Designing an antibody Fv against a Streptomyces MazG-like protein

The target is a MazG-like family protein from an unclassified Streptomyces: MSEQNDQSPELWSGIDELCTWVEAGQPFGGREGLLLGMLKLSEEVGEVAEAVIGATGQNQRKGVTHTWDDVQAELCDVVITALVALRMLTPDTQEVFTRHLARVMERSLGPSAVVHPQDLPTPRGVGEVR

The starting Fv, numbered sequentially along each chain: VH: QVQLKESGPGLVAPSQSLSITCTVSGFSLTKYWMSWIRQPPGKGLEWLGVISRSGFTSYNSAFLSRLSISKDNSKSQVFLKMNSLQTDDTAIYYCVRALGGSLSVWGAGTTVTVSS VL: DVLMTQTPLSLPVSLGDQASISCRSSQSPKLKLFPIFYEWYLQKPGQSPQLLIYKVSNRASGVPDRFSGSGSGTDFTLKINRVEAEDLGLYYCFQSTPSTATFGGGTKLEIK

Co-folded model of the target and the binder:
Amino acid sequence: MSEQNDQSPELWSGIDELCTWVEAGQPFGGREGLLLGMLKLSEEVGEVAEAVIGATGQNQRKGVTHTWDDVQAELCDVVITALVALRMLTPDTQEVFTRHLARVMERSLGPSAVVHPQDLPTPRGVGEVR
Amino acid sequence: QVQLKESGPGLVAPSQSLSITCTVSGFSLTKYWMSWIRQPPGKGLEWLGVISRSGFTSYNSAFLSRLSISKDNSKSQVFLKMNSLQTDDTAIYYCVRALGGSLSVWGAGTTVTVSS
Amino acid sequence: DVLMTQTPLSLPVSLGDQASISCRSSQSPKLKLFPIFYEWYLQKPGQSPQLLIYKVSNRASGVPDRFSGSGSGTDFTLKINRVEAEDLGLYYCFQSTPSTATFGGGTKLEIK
């Protein structure tokens, strides 16, 4: 194996590459392409539901048709699809997502937590993965 | 003027390694995917693999254990390395520029002969 | 693994004939997360391959309107309305996703 191929692109670079592929392959650009990307997300959520039904055997006629690894894969597809859609809205996908995650965490702090201004995350520079 | 030029060893002994360099001009490797394709004598085209703008690689499963693709954006060069050559690896090797899934610009190819 | 089954292997024609080449993918496009590209390439004698048709039915720049592509699902067809001498050579269908790609086995278009 060539060591030159061992450099893994980061998550956000991968989302950018996939977004470019989707945009090149879509029949429509602009607003229509964006709306079709949003509809794709709904379809992928349906795939999660199908996998859960298959893994639990809820359809008694079919029985168990999926594994829980299949459910994990479909969840990953939902996340990837959502991030590609976000990338269609903004080139700053990592910054937007991580800032929003930080806001969600702030809302989840209990009454005993006191947030001082110097303890707040700095919005710039936190776009780095992990 | 978009140009792609493959430079390879010509003749290689069995069990040795192949290294081919594709030198590109007229565009940036940071803006296009690059693919490698080969054609054995008298046979069809065979996709080997691809490297994306940011460096993701993917390979034909038949070659996964012995094939690697890399690039140097600053030198405008893409590299193909294949280990453990056999005589049926004799082919013309093409460097190809891709946009999405479309292989729109092809190099002239370089012939590699694997023979003892 | 994805297979692209291309027929016929050899297609002898007279100039002016209509020619038709078929390709079938073993992979369903409904199961893919991202768009799948379906394309046709021509390799004239002594030359590198060139793109003819991209995204099923779009002619590449400079390709005459006697070439047409069509298809849906897993079945794809290239048609040449009136074959000319410059059309002779090897034709390949091609399928690609972000992580894999496959050529068909090829069709040699040649004079009877």

All structures and binding outcomes here are computer predictions, not measurements.

1. Is the variant with R to P at VH position 53, S to G at VH 54 and G to D at VH 55 predicted to bind more tightly or more loosely than the reference, meaning the best design so far? Far more loosely, with no reliable pose. In the reference's CDR-H2, VH R53 forms salt bridges with target D16 and E17, and VH S54 hydrogen-bonds to E17. Removing those side chains and adding a negative charge nearby probably suits this acidic patch poorly.

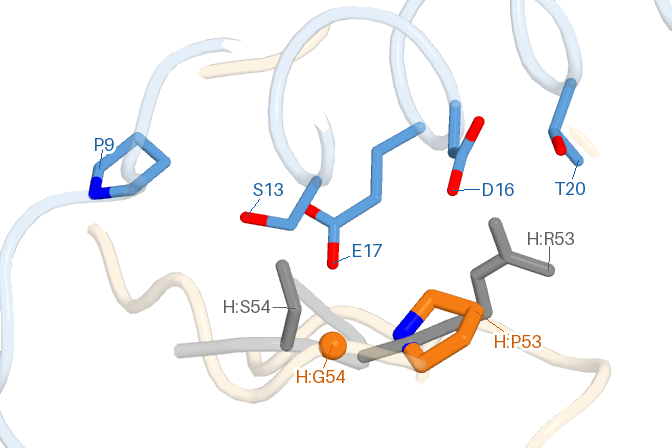
VH R53P and S54G near target D16, E17 and T20, with old side chains gray, new ones orange and target residues blue. Throughout, dashed lines are the polar contacts of just the one model drawn; the discussion ignores those that don't recur across predictions.

2. Are S to D at VH 52, Y to T at VH 59 and P to S at VL 35 likely to strengthen binding? No, they are predicted to weaken it greatly, leaving the placement uncertain. VH S52 hydrogen-bonds to target E17, which aspartate could repel. VL P35 rests against target V22 and G25, its backbone bonded to W21, and serine may loosen that loop. VH Y59 has no lasting contact.

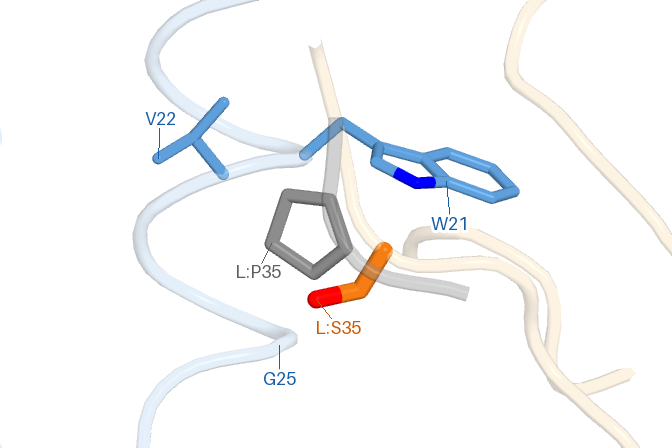
VL P35S beside target W21, V22 and G25.

3. How is predicted binding affected by F to M at VH 56, P to Y at VL 35 and F to Y at VL 37? Negatively. VL Y35 reaches farther, to target Q26 and P27, and VL Y37 adds hydrogen bonds to the backbone of W21 and G25. However, the pose shifts, VH 56 loses target P9, and VL F34 trades L18 for W21. The new contacts apparently do not make up for the disturbed fit.

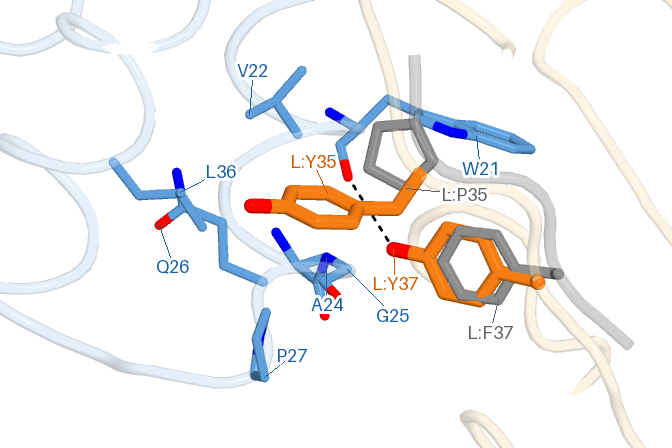
VL P35Y and F37Y along target W21, V22 and A24 to P27.

4. Do S to H at VH 52, K to N at VL 32 and P to Y at VL 98 leave binding intact? No, modelled binding is severely impaired, and no dependable pose emerges. VH S52 sits against target E17, and VL P98 in CDR-L3 against L18 and W21, so larger rings may crowd either site. VL K32 only grazes target K40 in the reference.

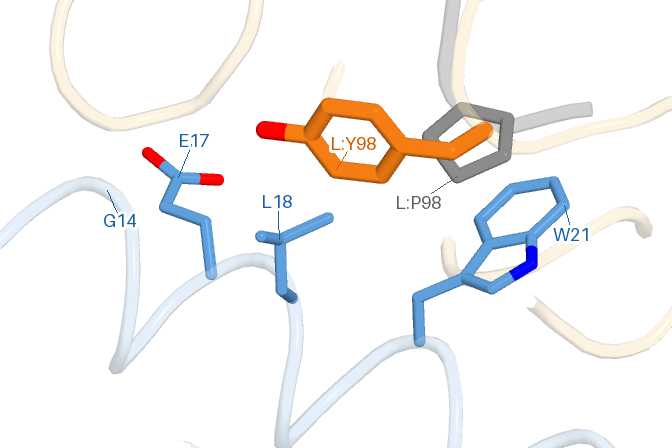
VL P98Y near target E17, L18 and W21.

5. Does the variant with G to K at VH 55 and K to Q at VL 55 gain or lose affinity? Neither; predicted affinity is about the same, and the reference stays. VL Q55 keeps the lysine's hydrogen bond to the backbone of target A24, suggesting that a donor is enough without a charge. VH 55 goes from brushing target P9 and E17 to having no steady contact.

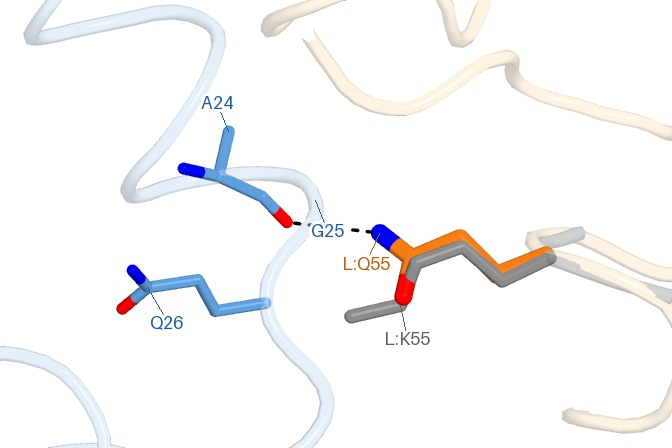
VL K55Q beside target A24, G25 and Q26.

6. Is the variant with L to I at VL 31 and F to I at VL 34 expected to bind more tightly or more loosely? More tightly, and it becomes the reference. In CDR-L1, VL I31 packs against target D77 and I80, whereas leucine had no steady partner. VL I34 keeps L18 but releases V22. As the pose shifts, VL K32 gains a salt bridge to target E47 and a backbone hydrogen bond to E44, while VL L33 leaves E44 and D77, and VH F56 leaves E17. The branched side chains may reseat the loop so that a lysine, rather than a leucine, meets the acidic surface.

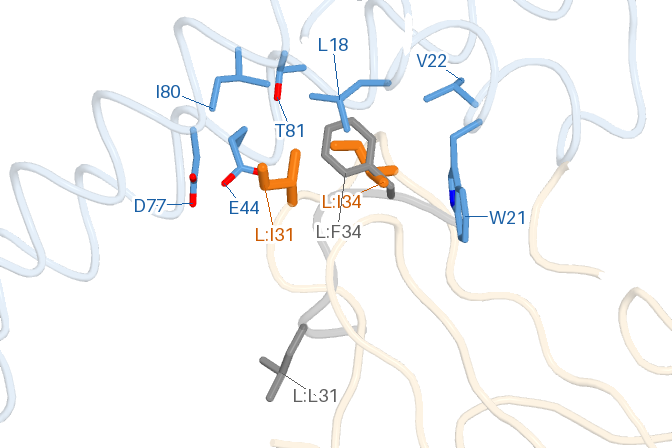
VL L31I and F34I among target L18, V22, E44, D77 and I80.

7. Are G to R at VH 101 and P to L at VL 98 likely to strengthen binding? No, the prediction is much weaker, with no trustworthy pose. VH G101 in CDR-H3 skims target W21, and VL P98 lies against L18 and W21. Both mutations add bulk near that tryptophan, where room may be scarce.

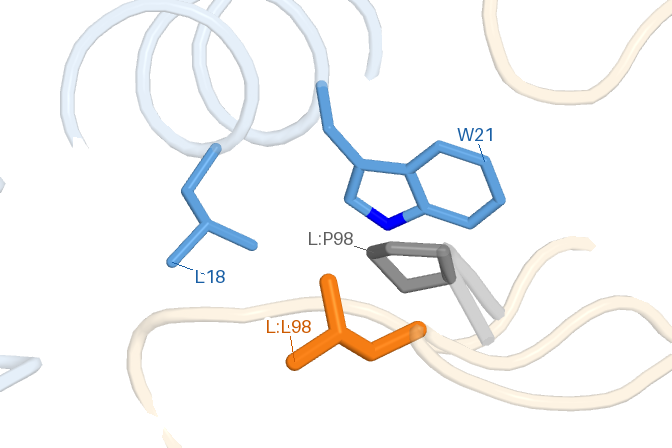
VL P98L next to target L18 and W21.

8. How is computed binding affected by S to L at VH 54 and P to R at VL 98? Very negatively, and the docking becomes uncertain. Leucine lacks the hydroxyl that VH S54 offers target E17, and arginine brings charge to the nonpolar patch at L18 and W21. Tyrosine, leucine and arginine at VL 98 all accompany large predicted losses, which suggests a need for compact proline, although none is tested alone.

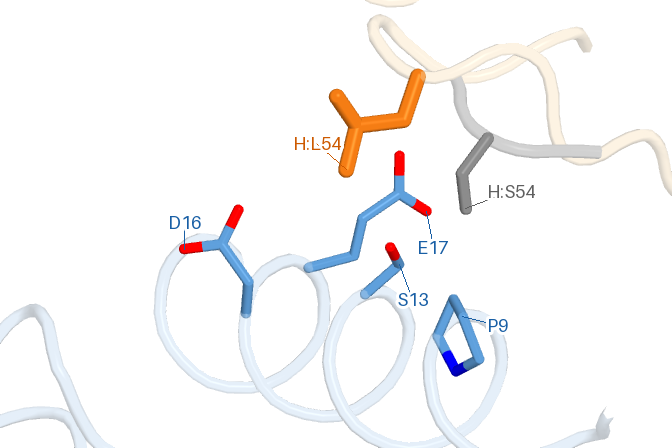
VH S54L near target S13, D16 and E17.

9. Do F to Y at VH 56 and G to S at VH 100 leave binding intact? Yes, predicted binding is essentially untouched, and neither mutation is carried forward. VH Y56 still meets target P9, and adds packing on G14 and a hydrogen bond to the backbone of E10. VH S100, like glycine, only brushes the surface around target W21 and A24. The contacts do not explain why the added bond brings no net gain.

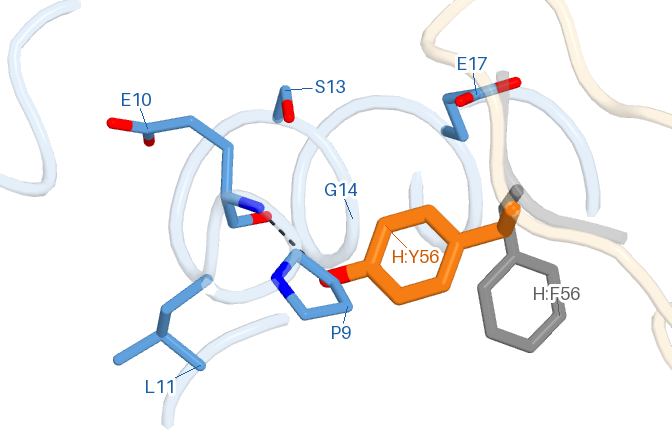
VH F56Y near target P9, E10 and G14.

10. Does the variant with R to I at VH 53, G to Y at VH 55 and F to L at VH 56 gain or lose affinity? It loses predicted affinity. Isoleucine gives up the arginine's salt bridges to target D16 and E17 and its hydrogen bond to T20. VH L56 loses the packing on target P9, and VH Y55 merely grazes Q7. VH S52 gains packing on E17, but that seems poor compensation for the lost charge pairing.

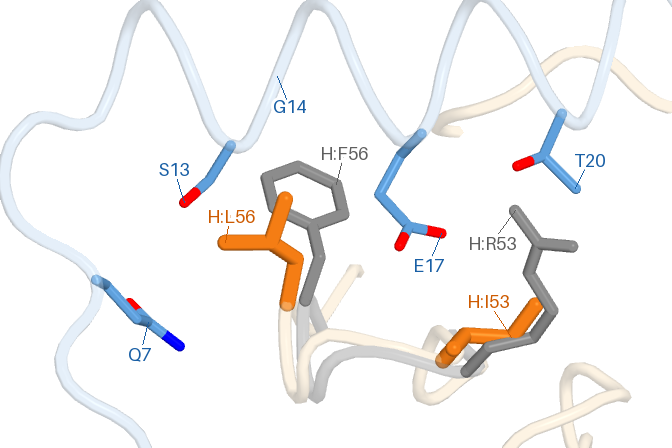
VH R53I and F56L near target S13, G14, E17 and T20, with the old binder laid onto the new pose.

11. Is the variant with R to H at VH 53 and P to L at VL 35 predicted to bind more tightly or more loosely? Much more loosely, without a credible pose. Histidine is shorter than arginine and mostly neutral, so it probably cannot bridge target D16 and E17. Leucine also removes the ring that stiffens CDR-L1 against target W21 and V22. Either change could be responsible.

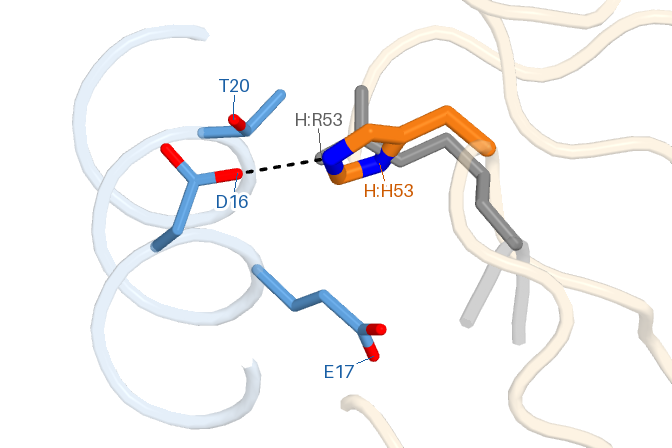
VH R53H beside target D16, E17 and T20.

12. Are L to K at VL 33 and F to P at VL 37 likely to strengthen binding? No, a large loss is predicted, and the placement is unreliable. VL L33 now nestles among target V22, K40, T81 and V84, where lysine would bring charge into a largely nonpolar site beside another lysine. Proline at VL 37 removes the aromatic ring covering target W21, A24 and G25, and may distort the loop.

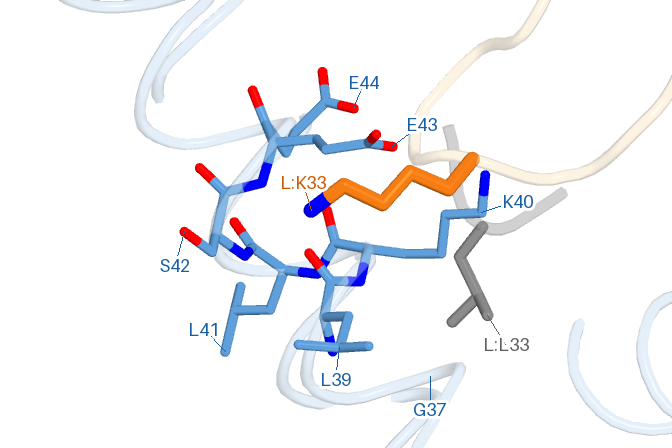
VL L33K near target K40, E43 and E44, with the variant laid onto the earlier design's pose.

13. How is modelled binding affected by G to A at VH 100 and P to L at VL 35? Very negatively. VH A100 packs against target W21, which glycine only skims. VL L35 keeps the backbone bond to W21 but loses V22, and its neighbors slip too: VL I31 loses I80, VL K32 its bond to E44, and VL L33 its contact with V22. Every variant replacing VL P35 fares worse, so the proline may hold CDR-L1 in shape, though it never changes alone.

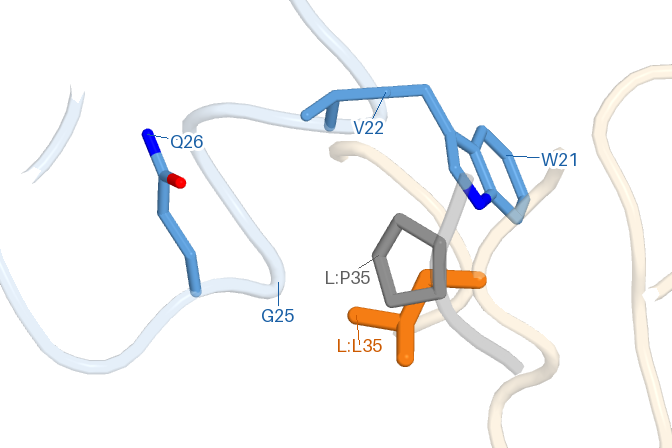
VL P35L near target W21, V22 and G25.

14. Do S to T at VH 52, A to L at VH 98 and Y to R at VL 38 leave binding intact? Yes, and predicted binding improves, so all are kept. VH T52 retains the hydrogen bond to target E17 and adds packing against it. Unlike aspartate or histidine, threonine preserves a small, neutral hydroxyl side chain. VH F56 trades target P9 for E10 and E17, VL P35 regains G25, and VH R53 loses its bond to T20. VH 98 and VL 38 have no steady target contact before or after, so any contribution from them is probably indirect, and no single mutation can take the credit.

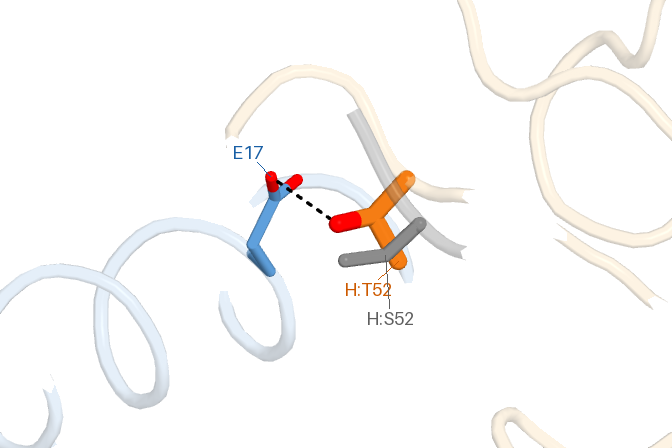
VH S52T beside target E17.

The best design overall combines variants 6 and 14, has a confidently modelled interface, and is predicted to bind far better than the starting Fv: VH: QVQLKESGPGLVAPSQSLSITCTVSGFSLTKYWMSWIRQPPGKGLEWLGVITRSGFTSYNSAFLSRLSISKDNSKSQVFLKMNSLQTDDTAIYYCVRLLGGSLSVWGAGTTVTVSS VL: DVLMTQTPLSLPVSLGDQASISCRSSQSPKIKLIPIFREWYLQKPGQSPQLLIYKVSNRASGVPDRFSGSGSGTDFTLKINRVEAEDLGLYYCFQSTPSTATFGGGTKLEIK

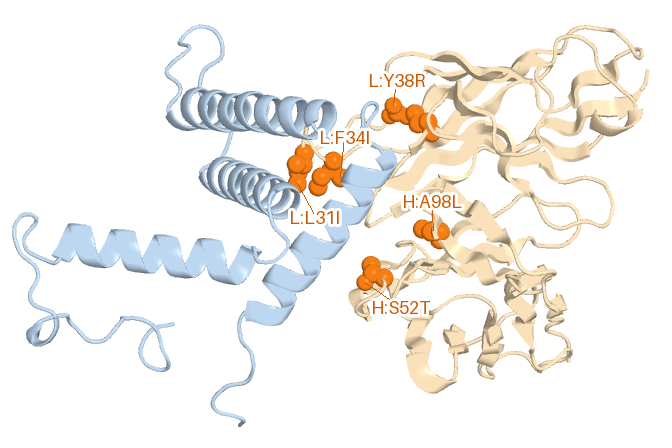
The final complex, with the target pale blue, the binder pale orange and side chains that differ from the start as orange spheres.

What does this target want from a binder? Around its acidic D16 and E17, the predictions favor arginine at VH 53, small hydroxyl side chains at VH 52 and 54, and hydrogen bonding from VH W33, with an aromatic ring at VH 56. Around target L18, W21 and V22, they favor close nonpolar packing from VL I34, P35, F37 and P98, with a hydrogen-bond donor at VL 55 for A24. Farther along, they favor VL I31 against target D77 and I80, VL L33 against V22 and V84, and the positive VL K32 beside E47.

The predictions argue against acidic or bulky replacements at VH 52 and 54, added acid near target E17, loss of VH R53, charge at VL 33, and replacement of VL P35 or P98. Because every variant combines mutations, these preferences for single positions remain inferences.